Student: The target is an ASCH domain-containing protein from the TACK group: MPTFLAKKEVFIWLMQGKKTIDVRKGNPQRGGTIQFICGPHRLLLRVVETQSGRLSDVIRPDNFRQVIPSATSVDDAVAYLRRIYGVYDGVFTAYTVAP

The starting binder is a nanobody, numbered sequentially along its chain: QVQLQESGGGLVMTGGSLRLSCAVSGRTSGVVLLAWFRQAPGKEREFVSGMFYDSSSAYSADSVKDRFTISRDKTKNTVYLQMNSLKPEDTAVYYCAALSRTKAKSSGGFKIKTYWGQGTQVTVSS

The predicted pose of the binder on its target:
Amino acid sequence: MPTFLAKKEVFIWLMQGKKTIDVRKGNPQRGGTIQFICGPHRLLLRVVETQSGRLSDVIRPDNFRQVIPSATSVDDAVAYLRRIYGVYDGVFTAYTVAP
Amino acid sequence: QVQLQESGGGLVMTGGSLRLSCAVSGRTSGVVLLAWFRQAPGKEREFVSGMFYDSSSAYSADSVKDRFTISRDKTKNTVYLQMNSLKPEDTAVYYCAALSRTKAKSSGGFKIKTYWGQGTQVTVSS
């Protein structure tokens, strides 16, 4: 079961159901469930599907709001993730999640 | 189940302040977050400010973080929203909410169920 840290804003988006796609560095980790951790709080979400590629492949005009609910464009969502991941140029995996 | 009742709404001039209260009663086991949402006419209900139930750690939306403060009185089971420097765009019905963990499905996922108060109107006039 993959375990991912989430800052408060992201964790609240996951709890609200506004964020349904979580993007992480690397190839898909095995498991049908992701544990999201924010401080002492833990949320388990079921993995519905994964898609891997470059950051520009996994964030698209049709999905960027499910990745970053506050974003107004693909570029805005990418910028949000770049603040977290920096200039990493390898594989990203988008995990579509549900309760 | 958890029950929520808001109070403290009203009419206020631009630049003014209001303090909203939410009385929390009933069963609170499973509550993760106590939060304020608002809904302006013709818009979707939006998150304003929240406080994690166990830790009292708080988070506010960027649009209000400099002006609104969530707080809690555990002895009165009440959560507050202090709203300062109010603007006409803050006009909305404000809802208290409890985001609660429910029983997981057999797939291992956990659901969040949101319990809502009835809302309190805040009107900011110029």

Where do they meet?

Tutor: The target offers a helix carrying Lys8, Glu9, Phe11, Ile12, Met15 and Gln16, and a strand running from His41 to Leu44. The nanobody covers the helix with CDR and framework side chains, while CDR3 reaches the strand. All structures and outcomes here are computed, with no experimental test behind them. Each candidate is compared with the reference, the best design so far.

Student: The binder's Leu33, in CDR1, rests against the target's Ile12 and Met15. What does Leu33 to Phe do?

Tutor: It is predicted to destabilize the complex severely. No reliable binding arrangement emerges, so the new contacts are unknown. The ring may be too bulky for the space beside the helix.

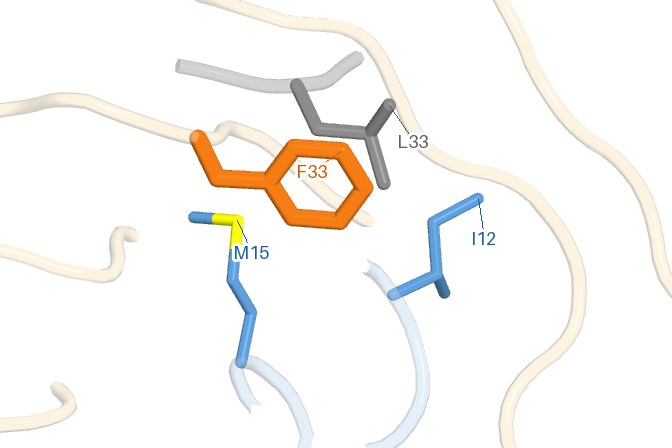
Leu33 to Phe near Ile12 and Met15, with the old side chain gray, the new one orange and target residues blue. Only one of the repeated predictions is pictured each time, with dashes for its possible hydrogen bonds; a bond that most other predictions lack is treated as absent in the text.

Student: What about Asp54 to Tyr together with Ile112 to Leu? In CDR2, Asp54 has no consistent target contact, while Ile112 in CDR3 touches the target's Met15 and Leu43.

Tutor: Computed binding goes down sharply, and the nanobody's placement becomes uncertain. This candidate alone cannot tell us which mutation is responsible.

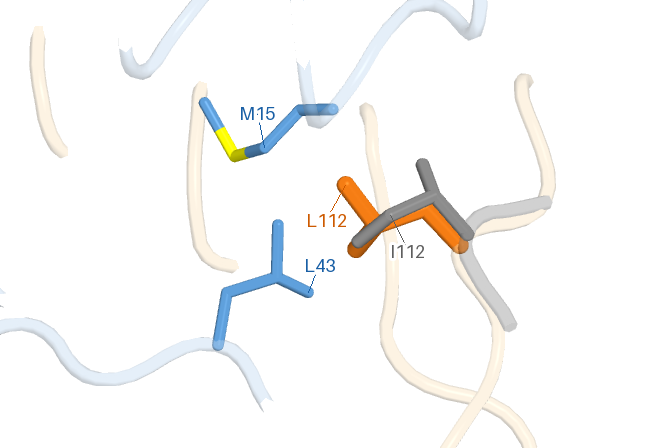
Ile112 to Leu near Met15 and Leu43, with the variant overlaid on the earlier design's pose.

Student: Tyr59 in CDR2 lies across the target's Lys8, Glu9 and Ile12, and hydrogen-bonds to Glu9. How does Tyr59 to Ser fare?

Tutor: The calculation strongly disfavors it and yields no trustworthy pose. Serine keeps a hydroxyl, but probably has neither the reach nor the surface to cover that part of the helix.

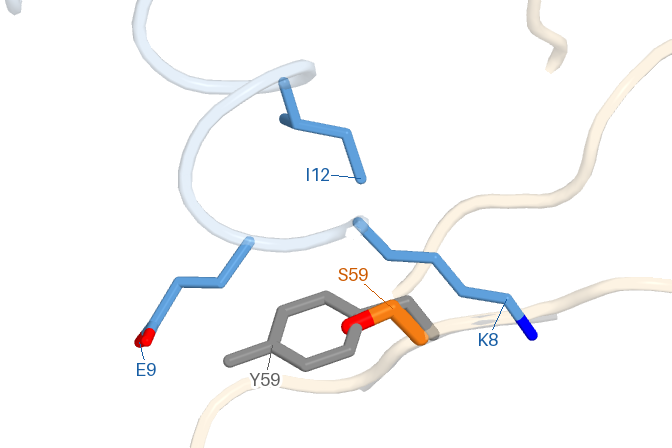
Tyr59 to Ser near Lys8, Glu9 and Ile12, with the variant superimposed on the earlier design's pose.

Student: And Ile112 to Leu alone, at that contact with Met15 and Leu43?

Tutor: It is predicted to be highly deleterious, again without a dependable pose. This mutation could therefore account for the earlier pair's result, leaving Asp54 to Tyr unresolved. Leucine is the same size as isoleucine but branches farther out, so shape seems to matter.

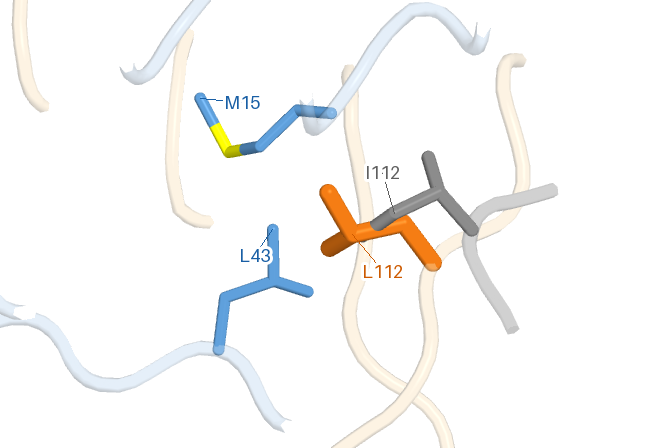
Ile112 to Leu beside the target's Met15 and Leu43.

Student: Back at the tyrosine covering Lys8, Glu9 and Ile12, what about Tyr59 to Arg?

Tutor: That is predicted to diminish binding greatly, and the complex cannot be modelled with confidence. Arginine could in principle pair with Glu9, but it also brings positive charge near Lys8. Like serine, it lacks the aromatic ring, which may be what counts.

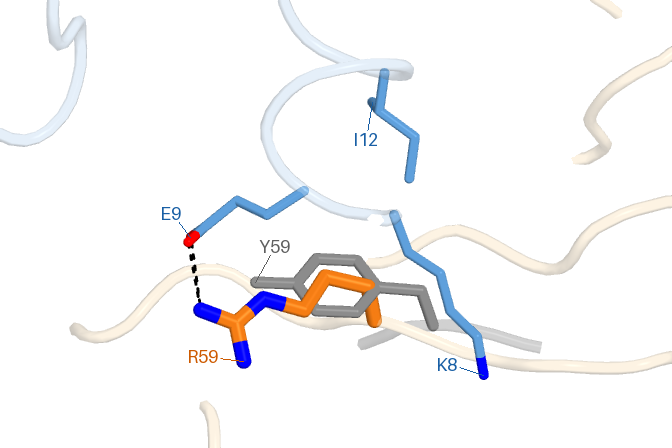
Tyr59 to Arg beside the target's Lys8, Glu9 and Ile12.

Student: Suppose Leu33, against Ile12 and Met15, becomes Ile?

Tutor: Computed binding falls steeply, with no convincing pose. Bulk alone cannot explain both this and the phenylalanine result, so the position seems to need leucine's particular shape. The starting design is still the reference.

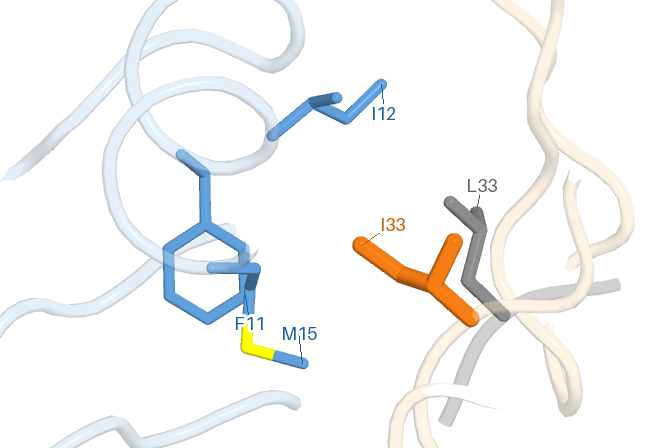
Leu33 to Ile near the target's Phe11, Ile12 and Met15.

Student: Phe110 in CDR3 leans on the target's Leu44, and their backbones share a hydrogen bond. What happens with Phe110 to Tyr?

Tutor: It is predicted to stabilize the complex and becomes the reference. Tyr110 keeps the backbone bond to Leu44, nestles against the target's His41 and Arg42, and hydrogen-bonds to His41. Both its side chain and its backbone also bond to the backbone of Arg42. Elsewhere, the binder's Val32, Phe47 and Phe52 gain contacts with His41, Gln16 and Lys8, respectively. The added hydroxyl plausibly helps seat the loop along the strand.

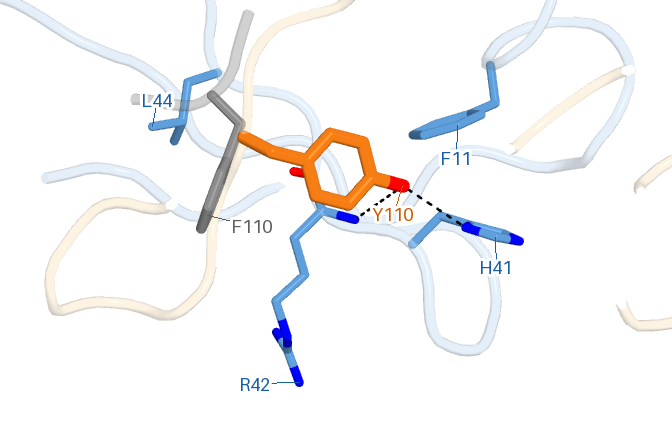
Phe110 to Tyr near Phe11, His41, Arg42 and Leu44, with the old binder overlaid on the new pose.

Student: Leu99, also in CDR3, touches the target's Met15. How about Leu99 to Phe?

Tutor: The calculation favors it, so it joins Tyr110 in the reference. Phe99 reaches Gln16 as well as Met15. The broader ring probably covers more of the helix, outweighing the loss of the binder's Phe52 contact with Met15 and its Ala58 backbone bond to Lys8.

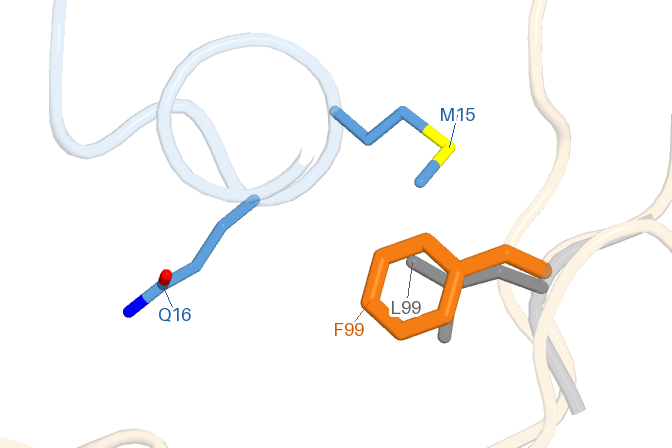
Leu99 to Phe beside the target's Met15 and Gln16.

Student: Gly108 in CDR3 only grazes the target's Gln35 and Arg42. What follows from Gly108 to Ser?

Tutor: Computed binding goes down. Ser108 makes a backbone hydrogen bond to Gln35, but the binder's Ser107 loses its own bond there, and its Lys105 leaves Leu44. Glycine may permit a loop shape that serine disturbs.

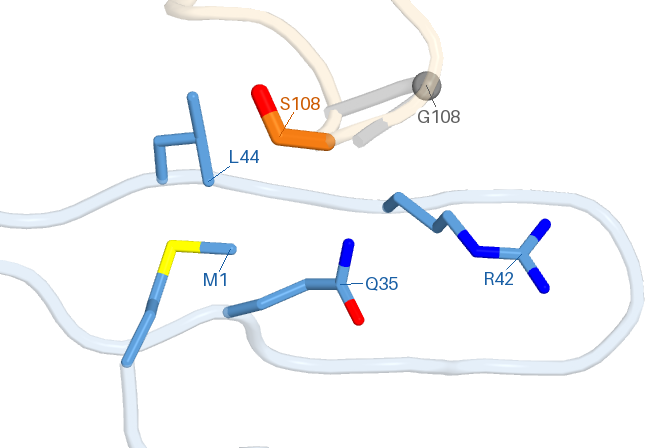
Gly108 to Ser near the target's Met1, Gln35, Arg42 and Leu44.

Student: Take Ser55 to Asp with Lys105 to Ser. Ser55 in CDR2 has no regular partner, and Lys105 lies against the target's Leu44.

Tutor: Together they are predicted to boost binding, and both enter the reference. Asp55 forms a salt bridge with the target's Lys8, Ser105 hardly reaches Leu44, and the binder's Asp54 gains a hydrogen bond to His41. The charge pairing is an appealing explanation, but neither mutation can be credited separately.

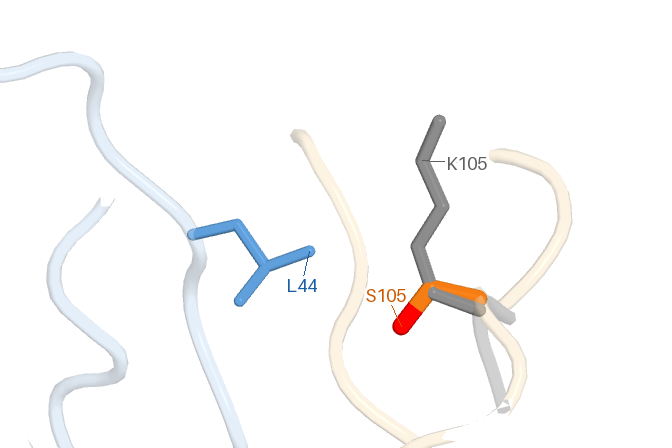
Lys105 to Ser beside the target's Leu44.

Student: Tyr110 now engages His41, Arg42 and the Leu44 backbone. What does Tyr110 to Glu do?

Tutor: It is predicted to be roughly neutral, so the reference keeps tyrosine. The pose shifts, and Glu110 contacts Leu44 and bonds to its backbone. The binder's Asp55 trades its Lys8 salt bridge for a hydrogen bond to His41, while its Arg101 bonds to the Arg42 backbone and Ala58 to Lys8. These gains may offset the losses, which suggests the strand can be held in more than one way.

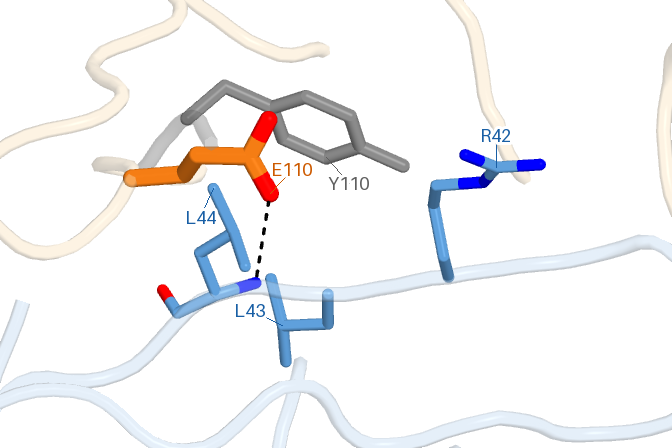
Tyr110 to Glu near Arg42, Leu43 and Leu44, with the old binder superimposed on the new pose.

Student: In this reference, Ile112 sits against Met15. What about Ile112 to Ser?

Tutor: Expect a large drop in computed binding. Ser112 merely brushes Met15 and Leu43. The Asp55 salt bridge disappears, as do the bonds from Ser107 to Gln35 and from the Tyr110 side chain to the Arg42 backbone. Removing a well-fitted hydrophobic group seems to loosen the wider interface.

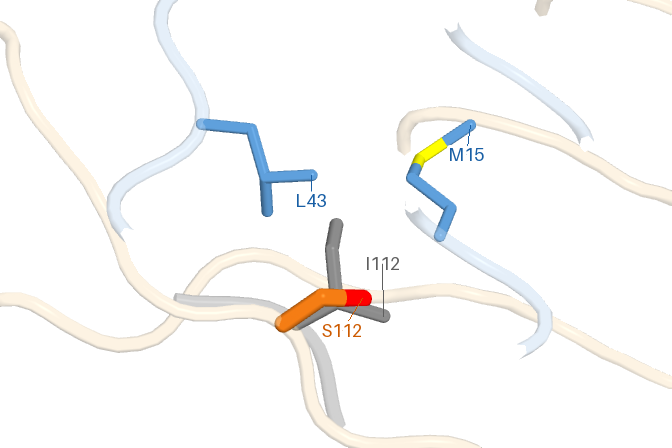
Ile112 to Ser beside the target's Met15 and Leu43.

Student: Ser105 makes only glancing contact with Leu44. And if Ser105 goes to Val?

Tutor: Computed binding is essentially unchanged, and serine stays. Val105 does settle against Leu44, but that contact apparently adds little.

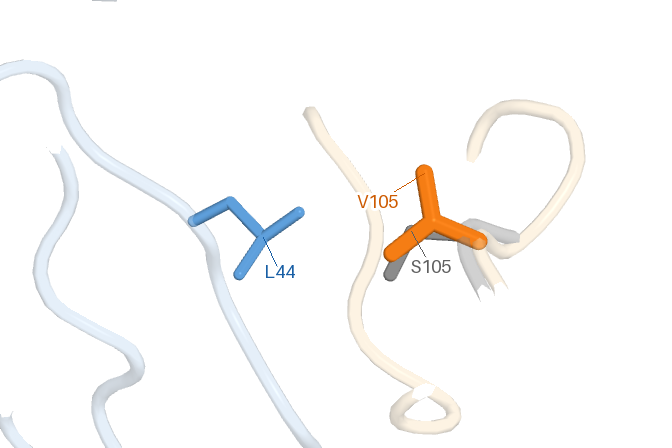
Ser105 to Val beside the target's Leu44.

Student: Asp55 has that salt bridge to Lys8. How does Asp55 to Tyr come out?

Tutor: It is disfavored by the calculation. Tyr55 rests on the target's Pro40 instead, and the binder's Lys111 gains contact with Pro99, but Val32 parts from Met15 and Phe52 from Ile12. This is consistent with a useful role for the acid, though the disturbed packing may contribute too.

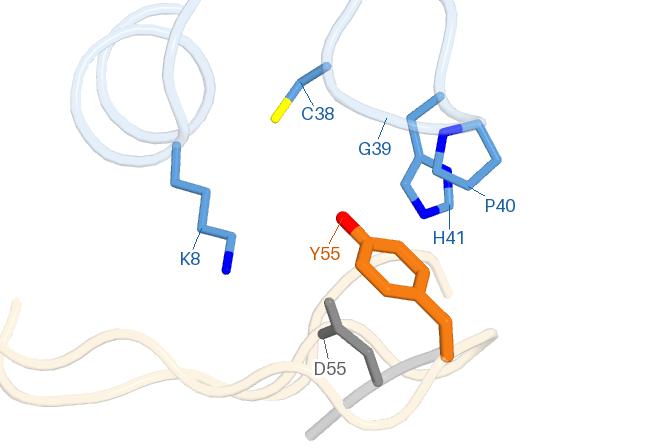
Asp55 to Tyr near the target's Lys8, Pro40 and His41.

Student: Consider Lys111 to Arg with Thr114 to Ser, both in CDR3. Lys111 skims the target's Leu43, Leu44 and Pro99, and Thr114 has no persistent contact.

Tutor: The pair is predicted to destabilize the complex. Arg111 lies against Leu44, Ser114 still has no partner, and the binder's Arg45 gains a backbone bond to the target's Lys18. However, Val32 loses Met15 and the Asp55 salt bridge breaks. Those losses may explain the result, but cannot be assigned to either mutation.

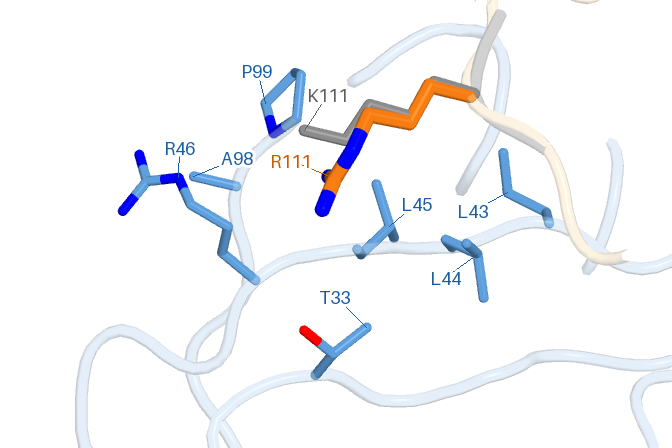
Lys111 to Arg near the target's Leu43, Leu44 and Pro99.

Student: What of Asp54 to Ser with Ser57 to Asp, in CDR2? Asp54 hydrogen-bonds to His41, while Ser57 touches Lys8 and hydrogen-bonds to it.

Tutor: That combination is predicted to diminish binding. Asp57 makes a salt bridge with Lys8, but Asp55 loses its own, and Ser54 scarcely meets His41. The candidate seems to swap one bridge for another while giving up a hydrogen bond, though the two effects are not separated.

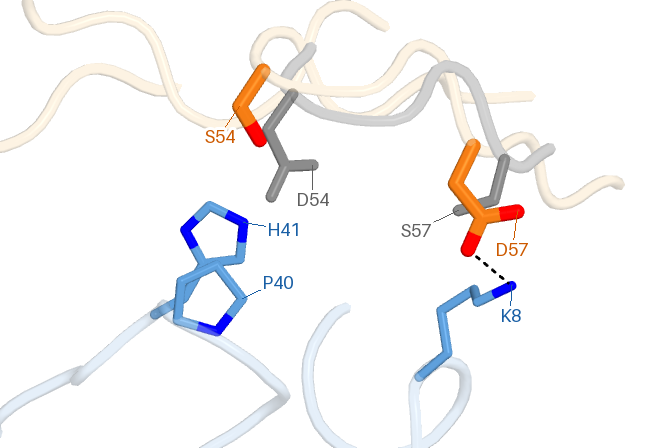
Ser57 to Asp and Asp54 to Ser near the target's Lys8, Pro40 and His41.

Student: Returning to the isoleucine against Met15, what does Ile112 to Phe give?

Tutor: It is predicted to be very deleterious. Phe112 touches both Met15 and Leu43, but the binder's Leu33 loses Met15 and Tyr110 loses its bond to His41. The ring probably crowds its neighbors. Alongside leucine and serine, this points to a space closely matched to isoleucine.

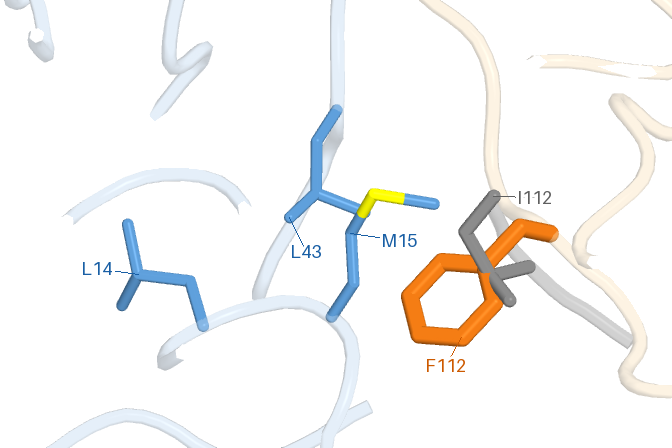
Ile112 to Phe near the target's Leu14, Met15 and Leu43.

Student: Phe52 in CDR2 currently contacts the target's Lys8, Phe11, Ile12, Met15 and His41. What about Phe52 to Leu?

Tutor: The calculation disfavors it heavily. Leu52 retains only Lys8 and Ile12, and the binder's Phe37 loses Gln16, although Gly109 gains a backbone bond to Gln35. Leucine is likely too small to span helix and strand as the ring does.

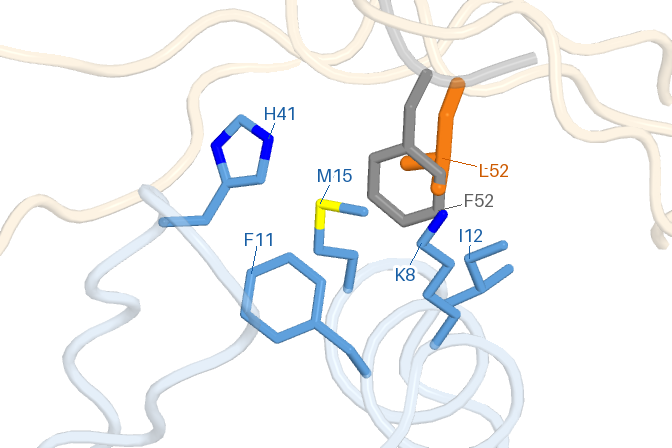
Phe52 to Leu among the target's Lys8, Phe11, Ile12, Met15 and His41.

Student: Which design is best overall?

Tutor: The one carrying Ser55 to Asp, Leu99 to Phe, Lys105 to Ser and Phe110 to Tyr. Its interface is confidently modelled, and its predicted binding is far better than at the start. Its sequence is: QVQLQESGGGLVMTGGSLRLSCAVSGRTSGVVLLAWFRQAPGKEREFVSGMFYDDSSAYSADSVKDRFTISRDKTKNTVYLQMNSLKPEDTAVYYCAAFSRTKASSSGGYKIKTYWGQGTQVTVSS

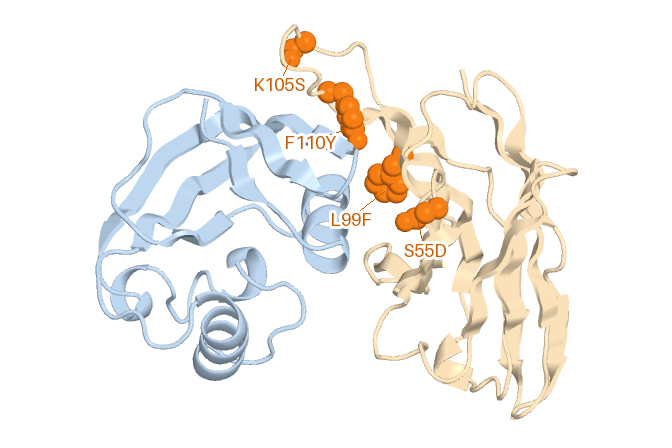
The final complex, with the target pale blue, the binder pale orange and side chains that differ from the start as orange spheres.

Student: So what does this target want from a binder?

Tutor: The predictions favor closely fitted hydrophobic side chains around the target's Ile12 and Met15. On the binder, that means leucine at 33, isoleucine at 112, phenylalanine at 52 and 99, and tyrosine at 59. The modelled patch also includes Val32 and the framework's Phe37 and Phe47, though these were never varied.

Around that core, they favor polar partners: Asp55 and Ser57 for the target's Lys8, and Asp54 for its His41. Binder position 110 holds the strand through backbone bonds, and a side chain that also hydrogen-bonds suits it, with tyrosine ahead of phenylalanine and glutamate about level with tyrosine. Position 105 accepts serine or valine, while 108 does better as glycine.

They argue against removing the rings at 52 and 59, against even conservative swaps at 33 and 112, and against gaining a new contact at the cost of those already holding the complex together.